# Side-chain replacements in a minibinder against a Faecalicoccus flavodoxin domain-containing protein

A phenylalanine marked one end of the binding site on the target, a flavodoxin domain-containing protein from Faecalicoccus. From it ran a largely nonpolar helical surface, bordered by loops bearing an arginine and a tyrosine.

Target sequence, possibly one domain of the protein: MNIILYGSRYGTAQRYAKELSKRTNINAVSFENVQDINMYDEIIYIGSLYAGSVLGLAKTFKKIKDASGKTIILVTIGLSDPLDDKNIHAIEKNIRNQIPNEIFNSIKKIFHFRGAIDYNKLSFGHKTMMKLLYNAIKNKPKEALTAVDRAIIETYNKKVDFTNFQELEKIICEM

Starting sequence of the 81-residue binder: SDELSPELKELIRRLAKLAAKIIKAKQRGRYDRAKVREFARLLKEFRKKGKDNEEAQELFAMFLQVLKNYLGFDEDFDFDD

Folding the sequences together gives this model.
Amino acid sequence: MNIILYGSRYGTAQRYAKELSKRTNINAVSFENVQDINMYDEIIYIGSLYAGSVLGLAKTFKKIKDASGKTIILVTIGLSDPLDDKNIHAIEKNIRNQIPNEIFNSIKKIFHFRGAIDYNKLSFGHKTMMKLLYNAIKNKPKEALTAVDRAIIETYNKKVDFTNFQELEKIICEM
Amino acid sequence: SDELSPELKELIRRLAKLAAKIIKAKQRGRYDRAKVREFARLLKEFRKKGKDNEEAQELFAMFLQVLKNYLGFDEDFDFDD
Repeated sequence: MNIILYGSRYGTAQRYAKELSKRTNINAVSFENVQDINMYDEIIYIGSLYAGSVLGLAKTFKKIKDASGKTIILVTIGLSDPLDDKNIHAIEKNIRNQIPNEIFNSIKKIFHFRGAIDYNKLSFGHKTMMKLLYNAIKNKPKEALTAVDRAIIETYNKKVDFTNFQELEKIICEM
Repeated sequence: SDELSPELKELIRRLAKLAAKIIKAKQRGRYDRAKVREFARLLKEFRKKGKDNEEAQELFAMFLQVLKNYLGFDEDFDFDD
């Protein structure tokens, strides 16, 4: 049995999950609504990144009793450049810290796609944080900017949509 | 609900204000250890009071990254009781 799970606060991971569901006829469910993850042989988890952590990943993957014999594909949705090797390494290090090592090692493939942000729809807390981060980095020389710093500058005070459904072909080829 | 309590919102304001002062001092070549320690202490209080709120848990992780990456915190900090 196959399932698509998603963790989404502002809807971008859900949009990717629903489009993948449409193309594959696999049911897509929020991580909050999955009843028994252990029923499934193939799990595709699509989650939004918040401070390098994948939304809902730890809560979901701790419920896996035996990862052997399962196919696990993980997809992160973020605003930073998924082609920047240092950025990708940092994201995957944080994922390893978020879940048990044996479950991390059972992941067949990790994909990193870009998402979307509408600054004006952010909560009070997230707006406060974005303002703080932007002010901390806005005067850095270009050479000192990380991929996360560049994403903050690129999206601050804006509505930006980097969603690209062509990236889903990579998941389908891996299935 | 999605809404943070007024107490958690006030802690967010205090954390942000304190971080801004630390960053300004750092940009002038000064490490304000007392304010960095106060930020860490407030962040511990924020974690404790926000442990049952998902947005607060997300914001804790983000403030922790601010402390480590932008405020010059150079050692381990115990956020547990």

All structures and binding outcomes described here were computed, and none was measured.

In the starting model, binder helix 1 lay against target F124, T128, L132 and A136. Helix 3 covered the target surface from G125 to I137 and reached loop residues R9, A51 and L55. Each round applied its replacements to the best design so far, called the baseline.

Round 1. With I12Y and Q65E, the binder scored below the starting design. I12, in helix 1, had rested against target F124 and T128. Tyrosine kept both contacts and added hydrogen bonds to the backbone of target G125 and M129, while position 65 in helix 3 only grazed target A51 before and after. The added contacts did not explain the decline, which may have reflected the ring's bulk or the new charge. Neither replacement was kept.

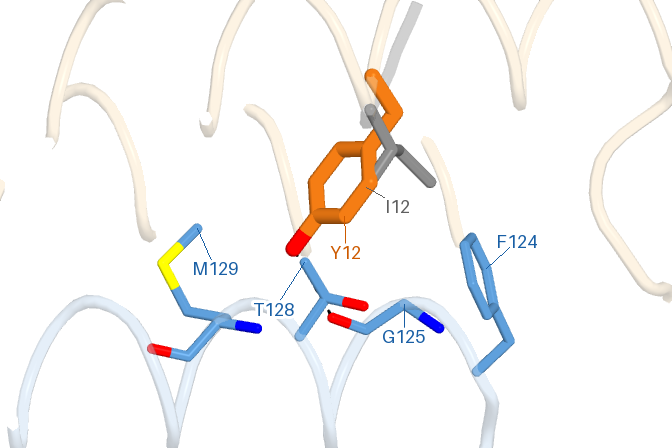
Binder I12Y, with the old side chain in gray, the new one in orange, and target F124, G125, T128 and M129 in blue. Throughout, dashed lines are the polar contacts of just the one model drawn; only those that persist from model to model count as bonds in the text.

Round 2. The helix 3 replacements E58Y and L59H ranked far worse than the baseline and were dropped. Y58 leaned on target Y50, giving up the glutamate's salt bridge with target R9, although binder E55 formed one instead. H59 only brushed target G125 and H126, where leucine had packed, and binder K9 and R13 lost contact with target F124. A polar ring at position 59 may have unsettled the fit, but the two effects were not separated.

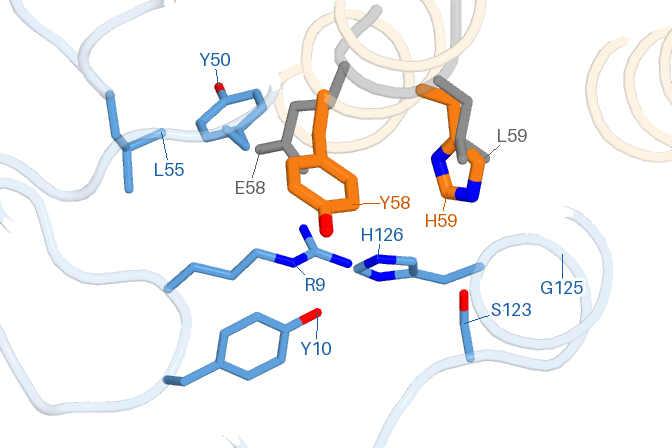
Binder E58Y and L59H with target R9, Y50, L55, G125 and H126.

Round 3. Predicted affinity increased with I12V and A20N, both in helix 1. Valine preserved the packing against target F124 and T128 with one carbon fewer, suggesting that a compact branched side chain sufficed. N20 lightly touched target L132, as alanine had, and also approached target N135. These small differences did not reveal which replacement helped. Both entered the baseline.

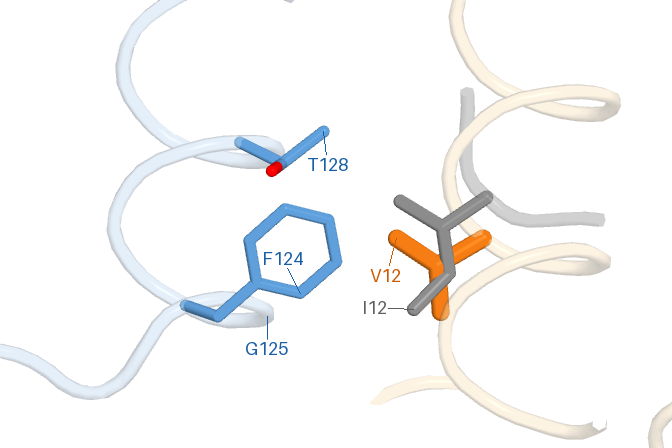
Binder I12V beside target F124, G125 and T128.

Round 4. R13T and M62Q left predicted affinity about the same. The short threonine in helix 1 scarcely reached target F124, against which arginine had lain. In helix 3, glutamine retained the methionine's contacts with target A51 and M129 but not those with Y50 and H126. Position 62 thus appeared to tolerate a flexible polar side chain of similar length. The baseline was unchanged.

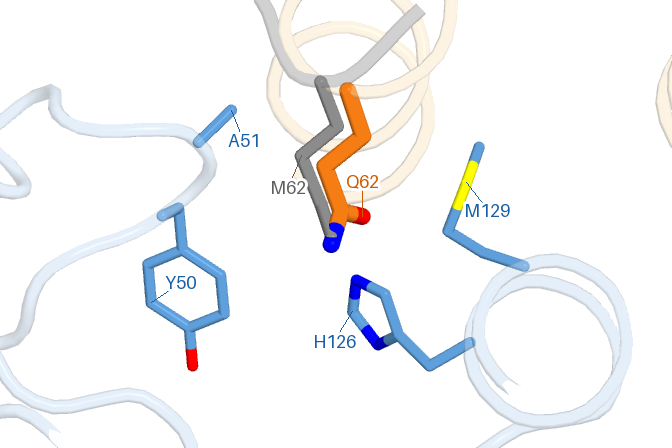
Binder M62Q among target Y50, A51, H126 and M129.

Round 5. A design carrying Q27R and Y70H scored above the baseline. In helix 1, arginine turned a glancing contact with target N135 into a hydrogen bond to its backbone. In helix 3, histidine kept only target A136, losing the tyrosine's packing on L133 and I137 and its hydrogen bond to D149. The new backbone bond may have outweighed those losses, though the contacts alone did not establish this. Both replacements were carried forward.

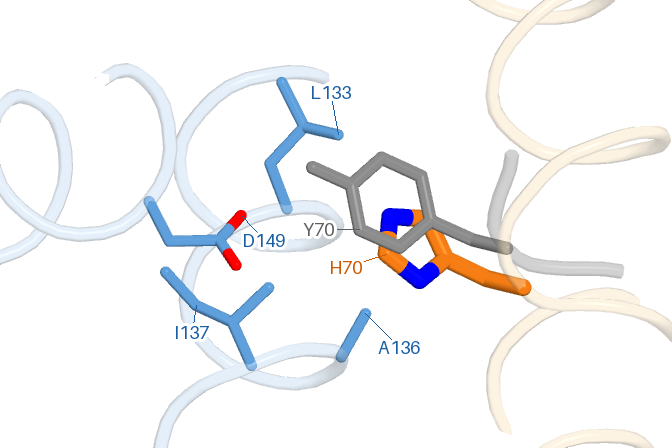
Binder Y70H with target L133, A136, I137 and D149.

Round 6. L4I with M62F was expected to reduce affinity greatly, and the pair was discarded. Binder M62 had fitted among target Y50, A51, H126 and M129, whereas phenylalanine met only M129. Loop position 4 lost a faint contact with target G125. The more extensive loss was at position 62, where a rigid ring plausibly adapted less well than a flexible chain.

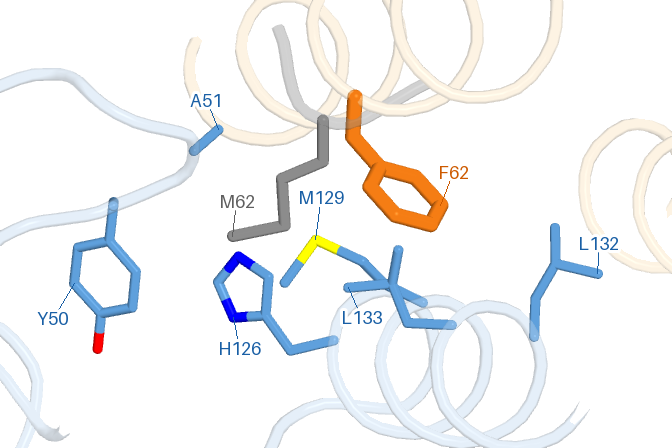
Binder M62F with target Y50, A51, H126, M129, L132 and L133.

Round 7. The combination of R27Y, E54Y and F63I ranked worse. Y27 exchanged the backbone hydrogen bond to target N135 for packing on N139 and K140. In helix 3, Y54 removed a negative charge close to target E32, while I63 kept target M129 but lost L132. Binder V12 and R13 also parted from target F124. Any relief of charge repulsion was apparently too small to offset the losses, and the baseline stood.

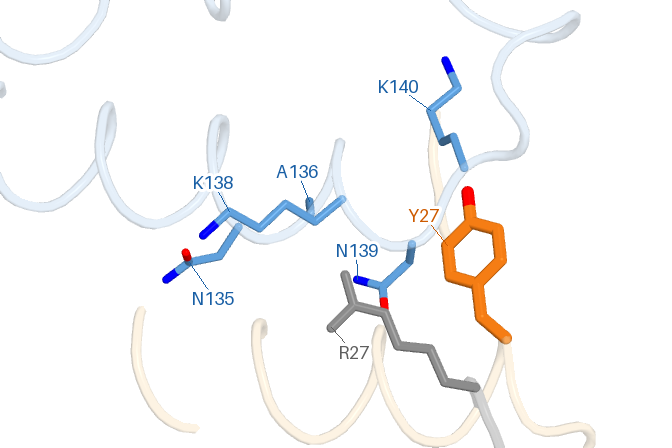
Binder R27Y near target N135, A136, K138, N139 and K140.

Round 8. Predicted affinity decreased after L4P and V12M. Proline removed the loop's marginal contact with target G125. Methionine stayed on target F124 but lay against G125 in place of T128, so the longer chain may have been a poorer match for the space valine had filled. Neither replacement was retained.

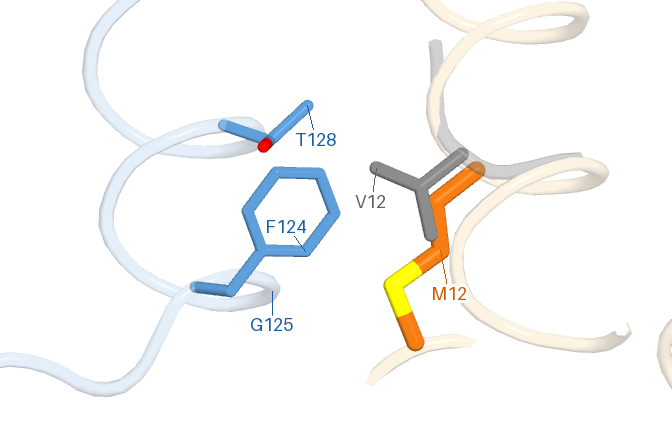
Binder V12M beside target F124, G125 and T128.

Round 9. K9E and R27Q, both in helix 1, scored about level with the baseline. Binder position 9 packed against target F124 with either charge, probably through its methylene groups. Q27 lost the backbone hydrogen bond to target N135, while binder E55 gained a hydrogen bond to target H126. This cautioned against crediting R27 alone for round 5. The baseline kept K9 and R27.

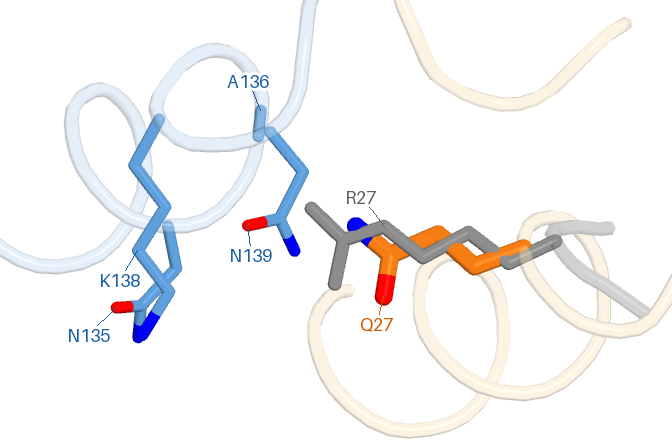
Binder R27Q near target N135, A136, K138 and N139.

Round 10. Together, E58S, M62F and F63L in helix 3 scored far below the baseline and were not adopted. S58 contacted target Y50 but lacked the glutamate's salt bridge to R9, hydrogen bond to H126 and packing on L55. L63 no longer reached target L132. F62 this time kept all of the methionine's partners, so the visible losses lay at positions 58 and 63, although a cost from the ring remained possible.

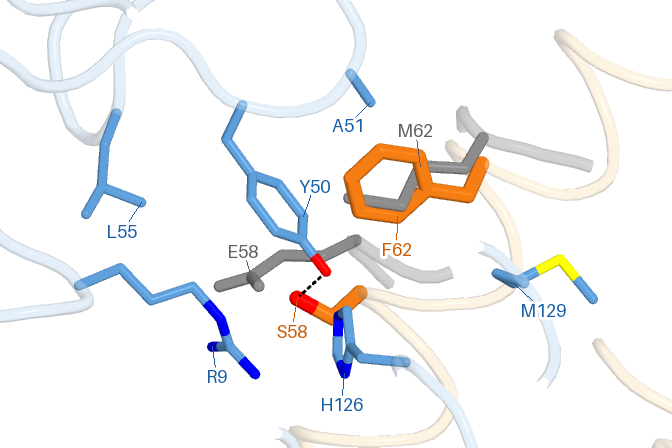
Binder M62F and E58S with target R9, Y50, A51, L55, H126 and M129.

Round 11. The variant with L4Y and E58Q ranked worse. Y4 gave the binder loop a contact with target F124. Glutamine, similar to glutamate in shape but neutral, made a hydrogen bond to target R9 in place of the salt bridge, and binder positions 58, 59 and 62 all lost target H126. The result was consistent with a benefit from negative charge near target R9. The baseline was retained.

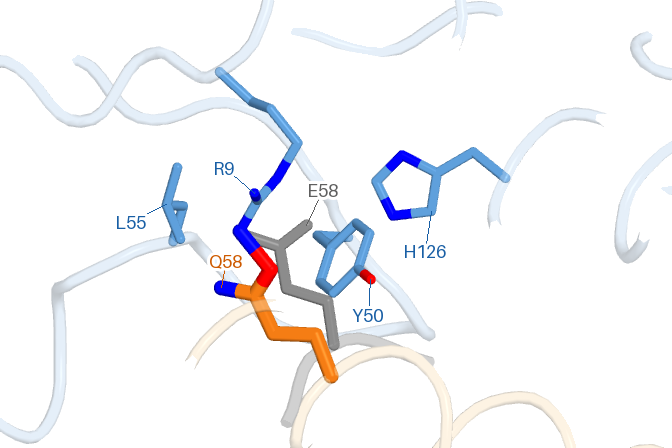
Binder E58Q with target R9, Y50, L55 and H126.

Round 12. R13M, A19Y and Q65M were jointly expected to reduce affinity. The methionines preserved the existing contacts with target F124 and A51, respectively. Y19, in helix 1, extended from target L132 to A136, but binder I23 lost A136 and binder V66 lost L132. The large ring may simply have displaced its neighbors from the target. All three were set aside.

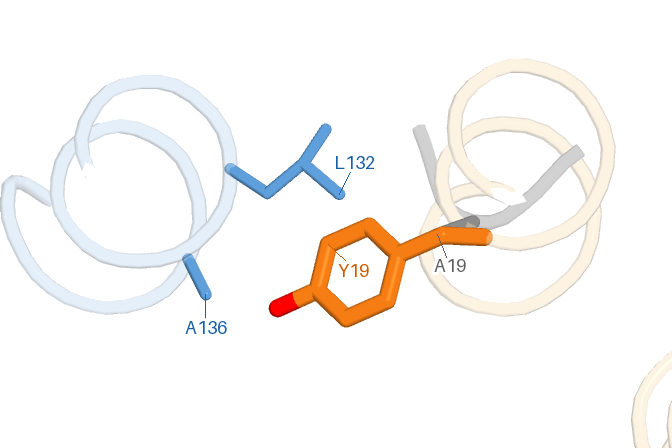
Binder A19Y beside target L132 and A136.

Round 13. With N20L and E58M, predicted affinity decreased. In the baseline, binder N20 formed a hydrogen bond to target N135, which leucine traded for packing on L132 and N135. M58 retained target Y50 but lost R9, L55 and H126. Nonpolar contact seemingly did not repay the loss of polar pairing, and neither replacement was kept.

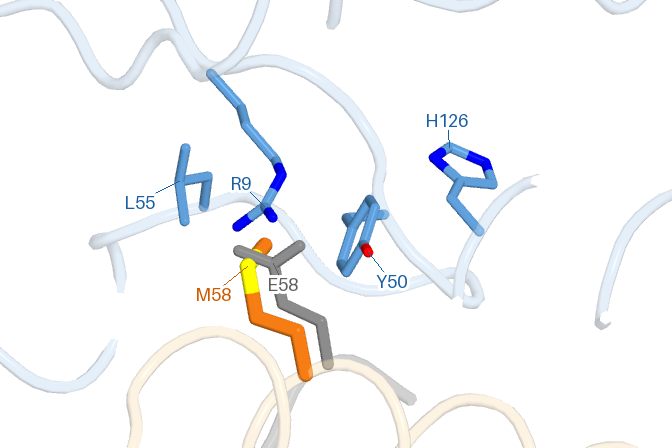
Binder E58M with target R9, Y50, L55 and H126.

Round 14. R37Q, L42I and Q65L ranked about the same as the baseline, which stayed in place. Positions 37 and 42, in helix 2, had no lasting contact with the target in either form. L65 sat against target A51 as glutamine had, suggesting that this small contact gained little from a more hydrophobic partner.

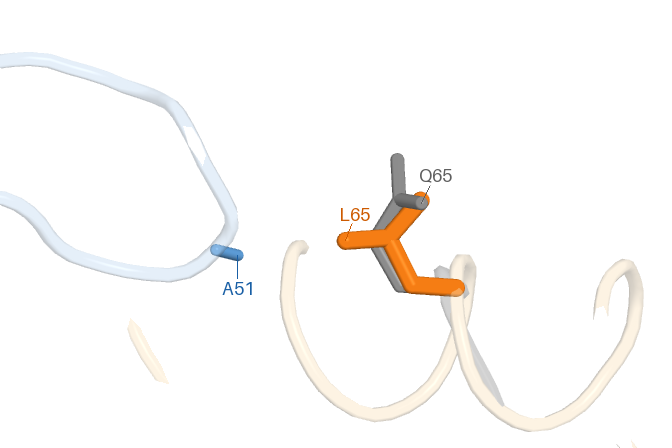
Binder Q65L next to target A51.

Round 15. D2T and L59G brought a large decrease in predicted affinity and were discarded. Loop position 2 lost only a slight contact with target R9. Glycine removed the side chain that had covered target G125 and H126, and binder E55 and F63 also shifted their contacts. Because target G125 had no side chain, leucine had probably filled the hollow above it. Glycine may also have destabilized helix 3.

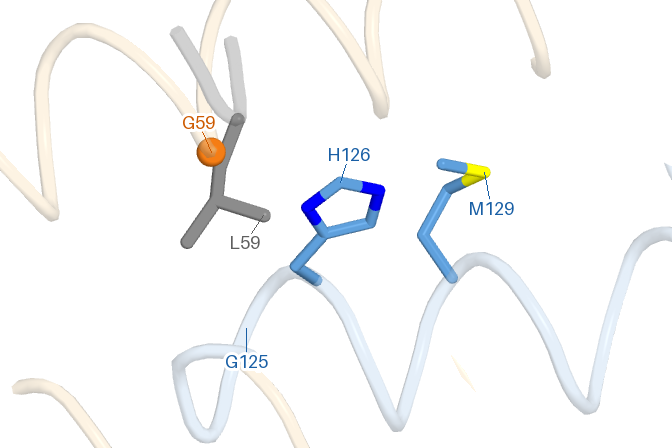
Binder L59G with target G125, H126 and M129.

Round 16. A binder with R13Q, E55V and V66I scored below the baseline. Q13 still met target F124, and I66 in helix 3 broadened its packing from target L132 to include M129 and L133. Binder V55, however, lost the glutamate's hydrogen bond to target S123 and its contact with H126, and hardly reached R9. That loss was the likeliest cause, though it was not isolated. None of the three was carried forward.

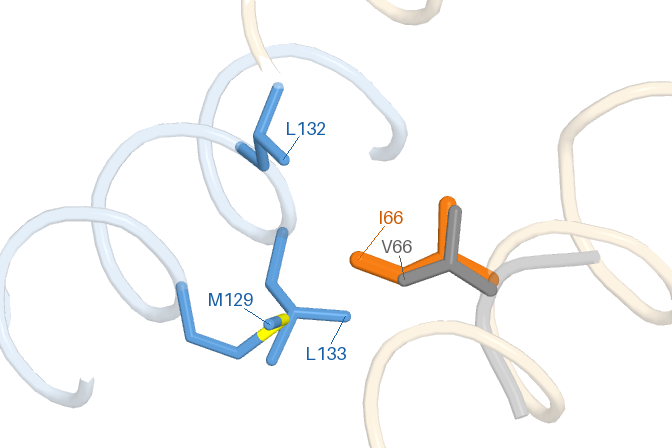
Binder V66I with target M129, L132 and L133.

Round 17. V12L combined with L59K ranked far worse and was dropped. The binder could not be placed reliably on the target, so no new contacts could be read. V12 had lain on target F124 and T128, and binder L59 on G125 and H126. Burying a lysine charge in the latter spot was a plausible cause, although the larger residue at position 12 may have contributed.

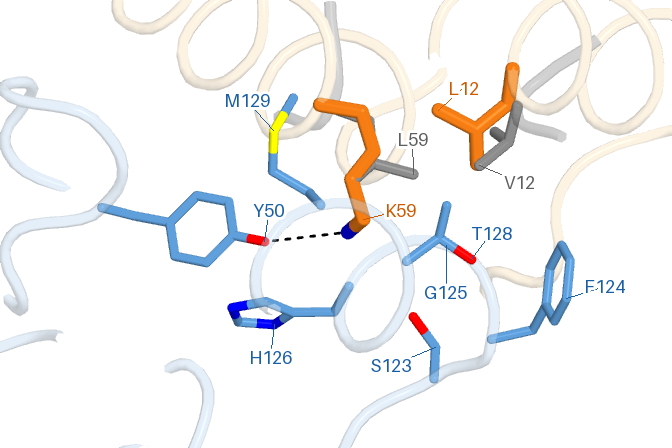
Binder L59K and V12L with target F124, G125, H126, T128 and M129.

Round 18. A19G, E58Y and M62E together were expected to enhance affinity, and all three were kept. Y58 packed against target R9, Y50 and L55, while E62 took over the salt bridge to R9 and still touched A51 and M129. G19 largely withdrew from target L132, which binder F39 of helix 2 now reached. E58Y had fared poorly alongside L59H in round 2. Here it may have benefited from an intact binder L59 and an acid relocated one helical turn away.

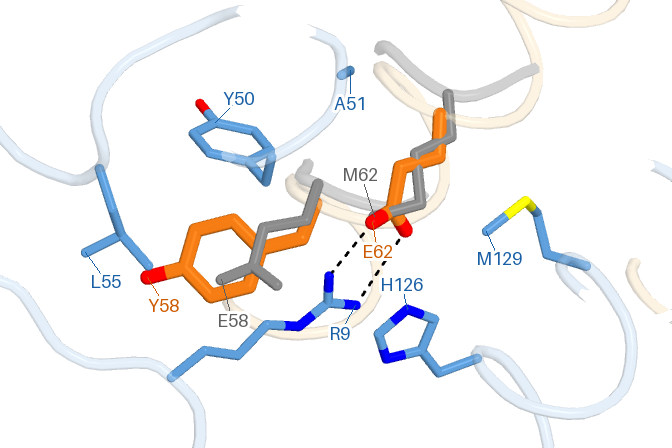
Binder M62E and E58Y with target R9, Y50, A51, L55, H126 and M129.

The design from round 18 was the best overall. It carried I12V, A19G, A20N, Q27R, E58Y, M62E and Y70H, ranked far better than the start, and had a confidently predicted interface.

Final sequence: SDELSPELKELVRRLAKLGNKIIKAKRRGRYDRAKVREFARLLKEFRKKGKDNEEAQYLFAEFLQVLKNHLGFDEDFDFDD

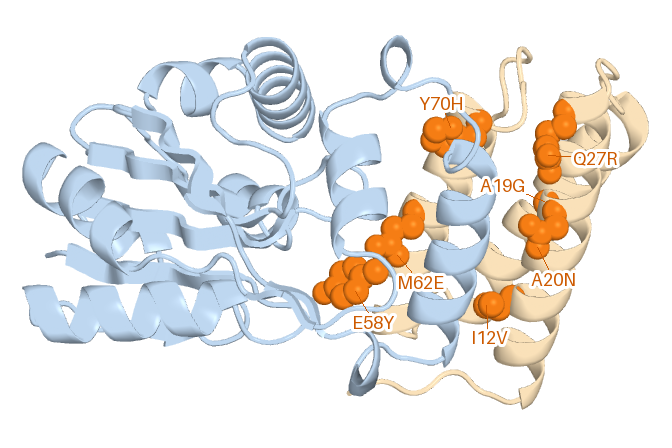
The whole final complex, with the target in pale blue, the binder in pale orange, and side chains that differ from the start as orange spheres.

The predictions favored an interface carried by helix 3 and supported by helix 1, although every preference was inferred from grouped replacements. Target R9 was best served by a glutamate at binder position 58 or 62, with tyrosine at 58 favored only when the acid lay at 62. Beside these, the preferred designs kept binder E55 for its hydrogen bond to target S123 and leucine at position 59 over target G125 and H126. Hydrophobic F63 and V66, followed by H70, covered target M129, L132, L133 and A136. In helix 1, the models favored a compact valine at 12 against target F124 and T128, a small residue at 19, and N20 and I23 beside target N135.

Designs ranked far worse with histidine, glycine or lysine at binder position 59, or phenylalanine at 62. The predictions also disfavored enlarging positions 12 and 19, exchanging F63 for a smaller aliphatic residue, and removing the acid at 58 without supplying one at 62. Added contacts alone were a poor guide to predicted affinity, which appeared to depend more on matching side-chain size and charge to each part of the site.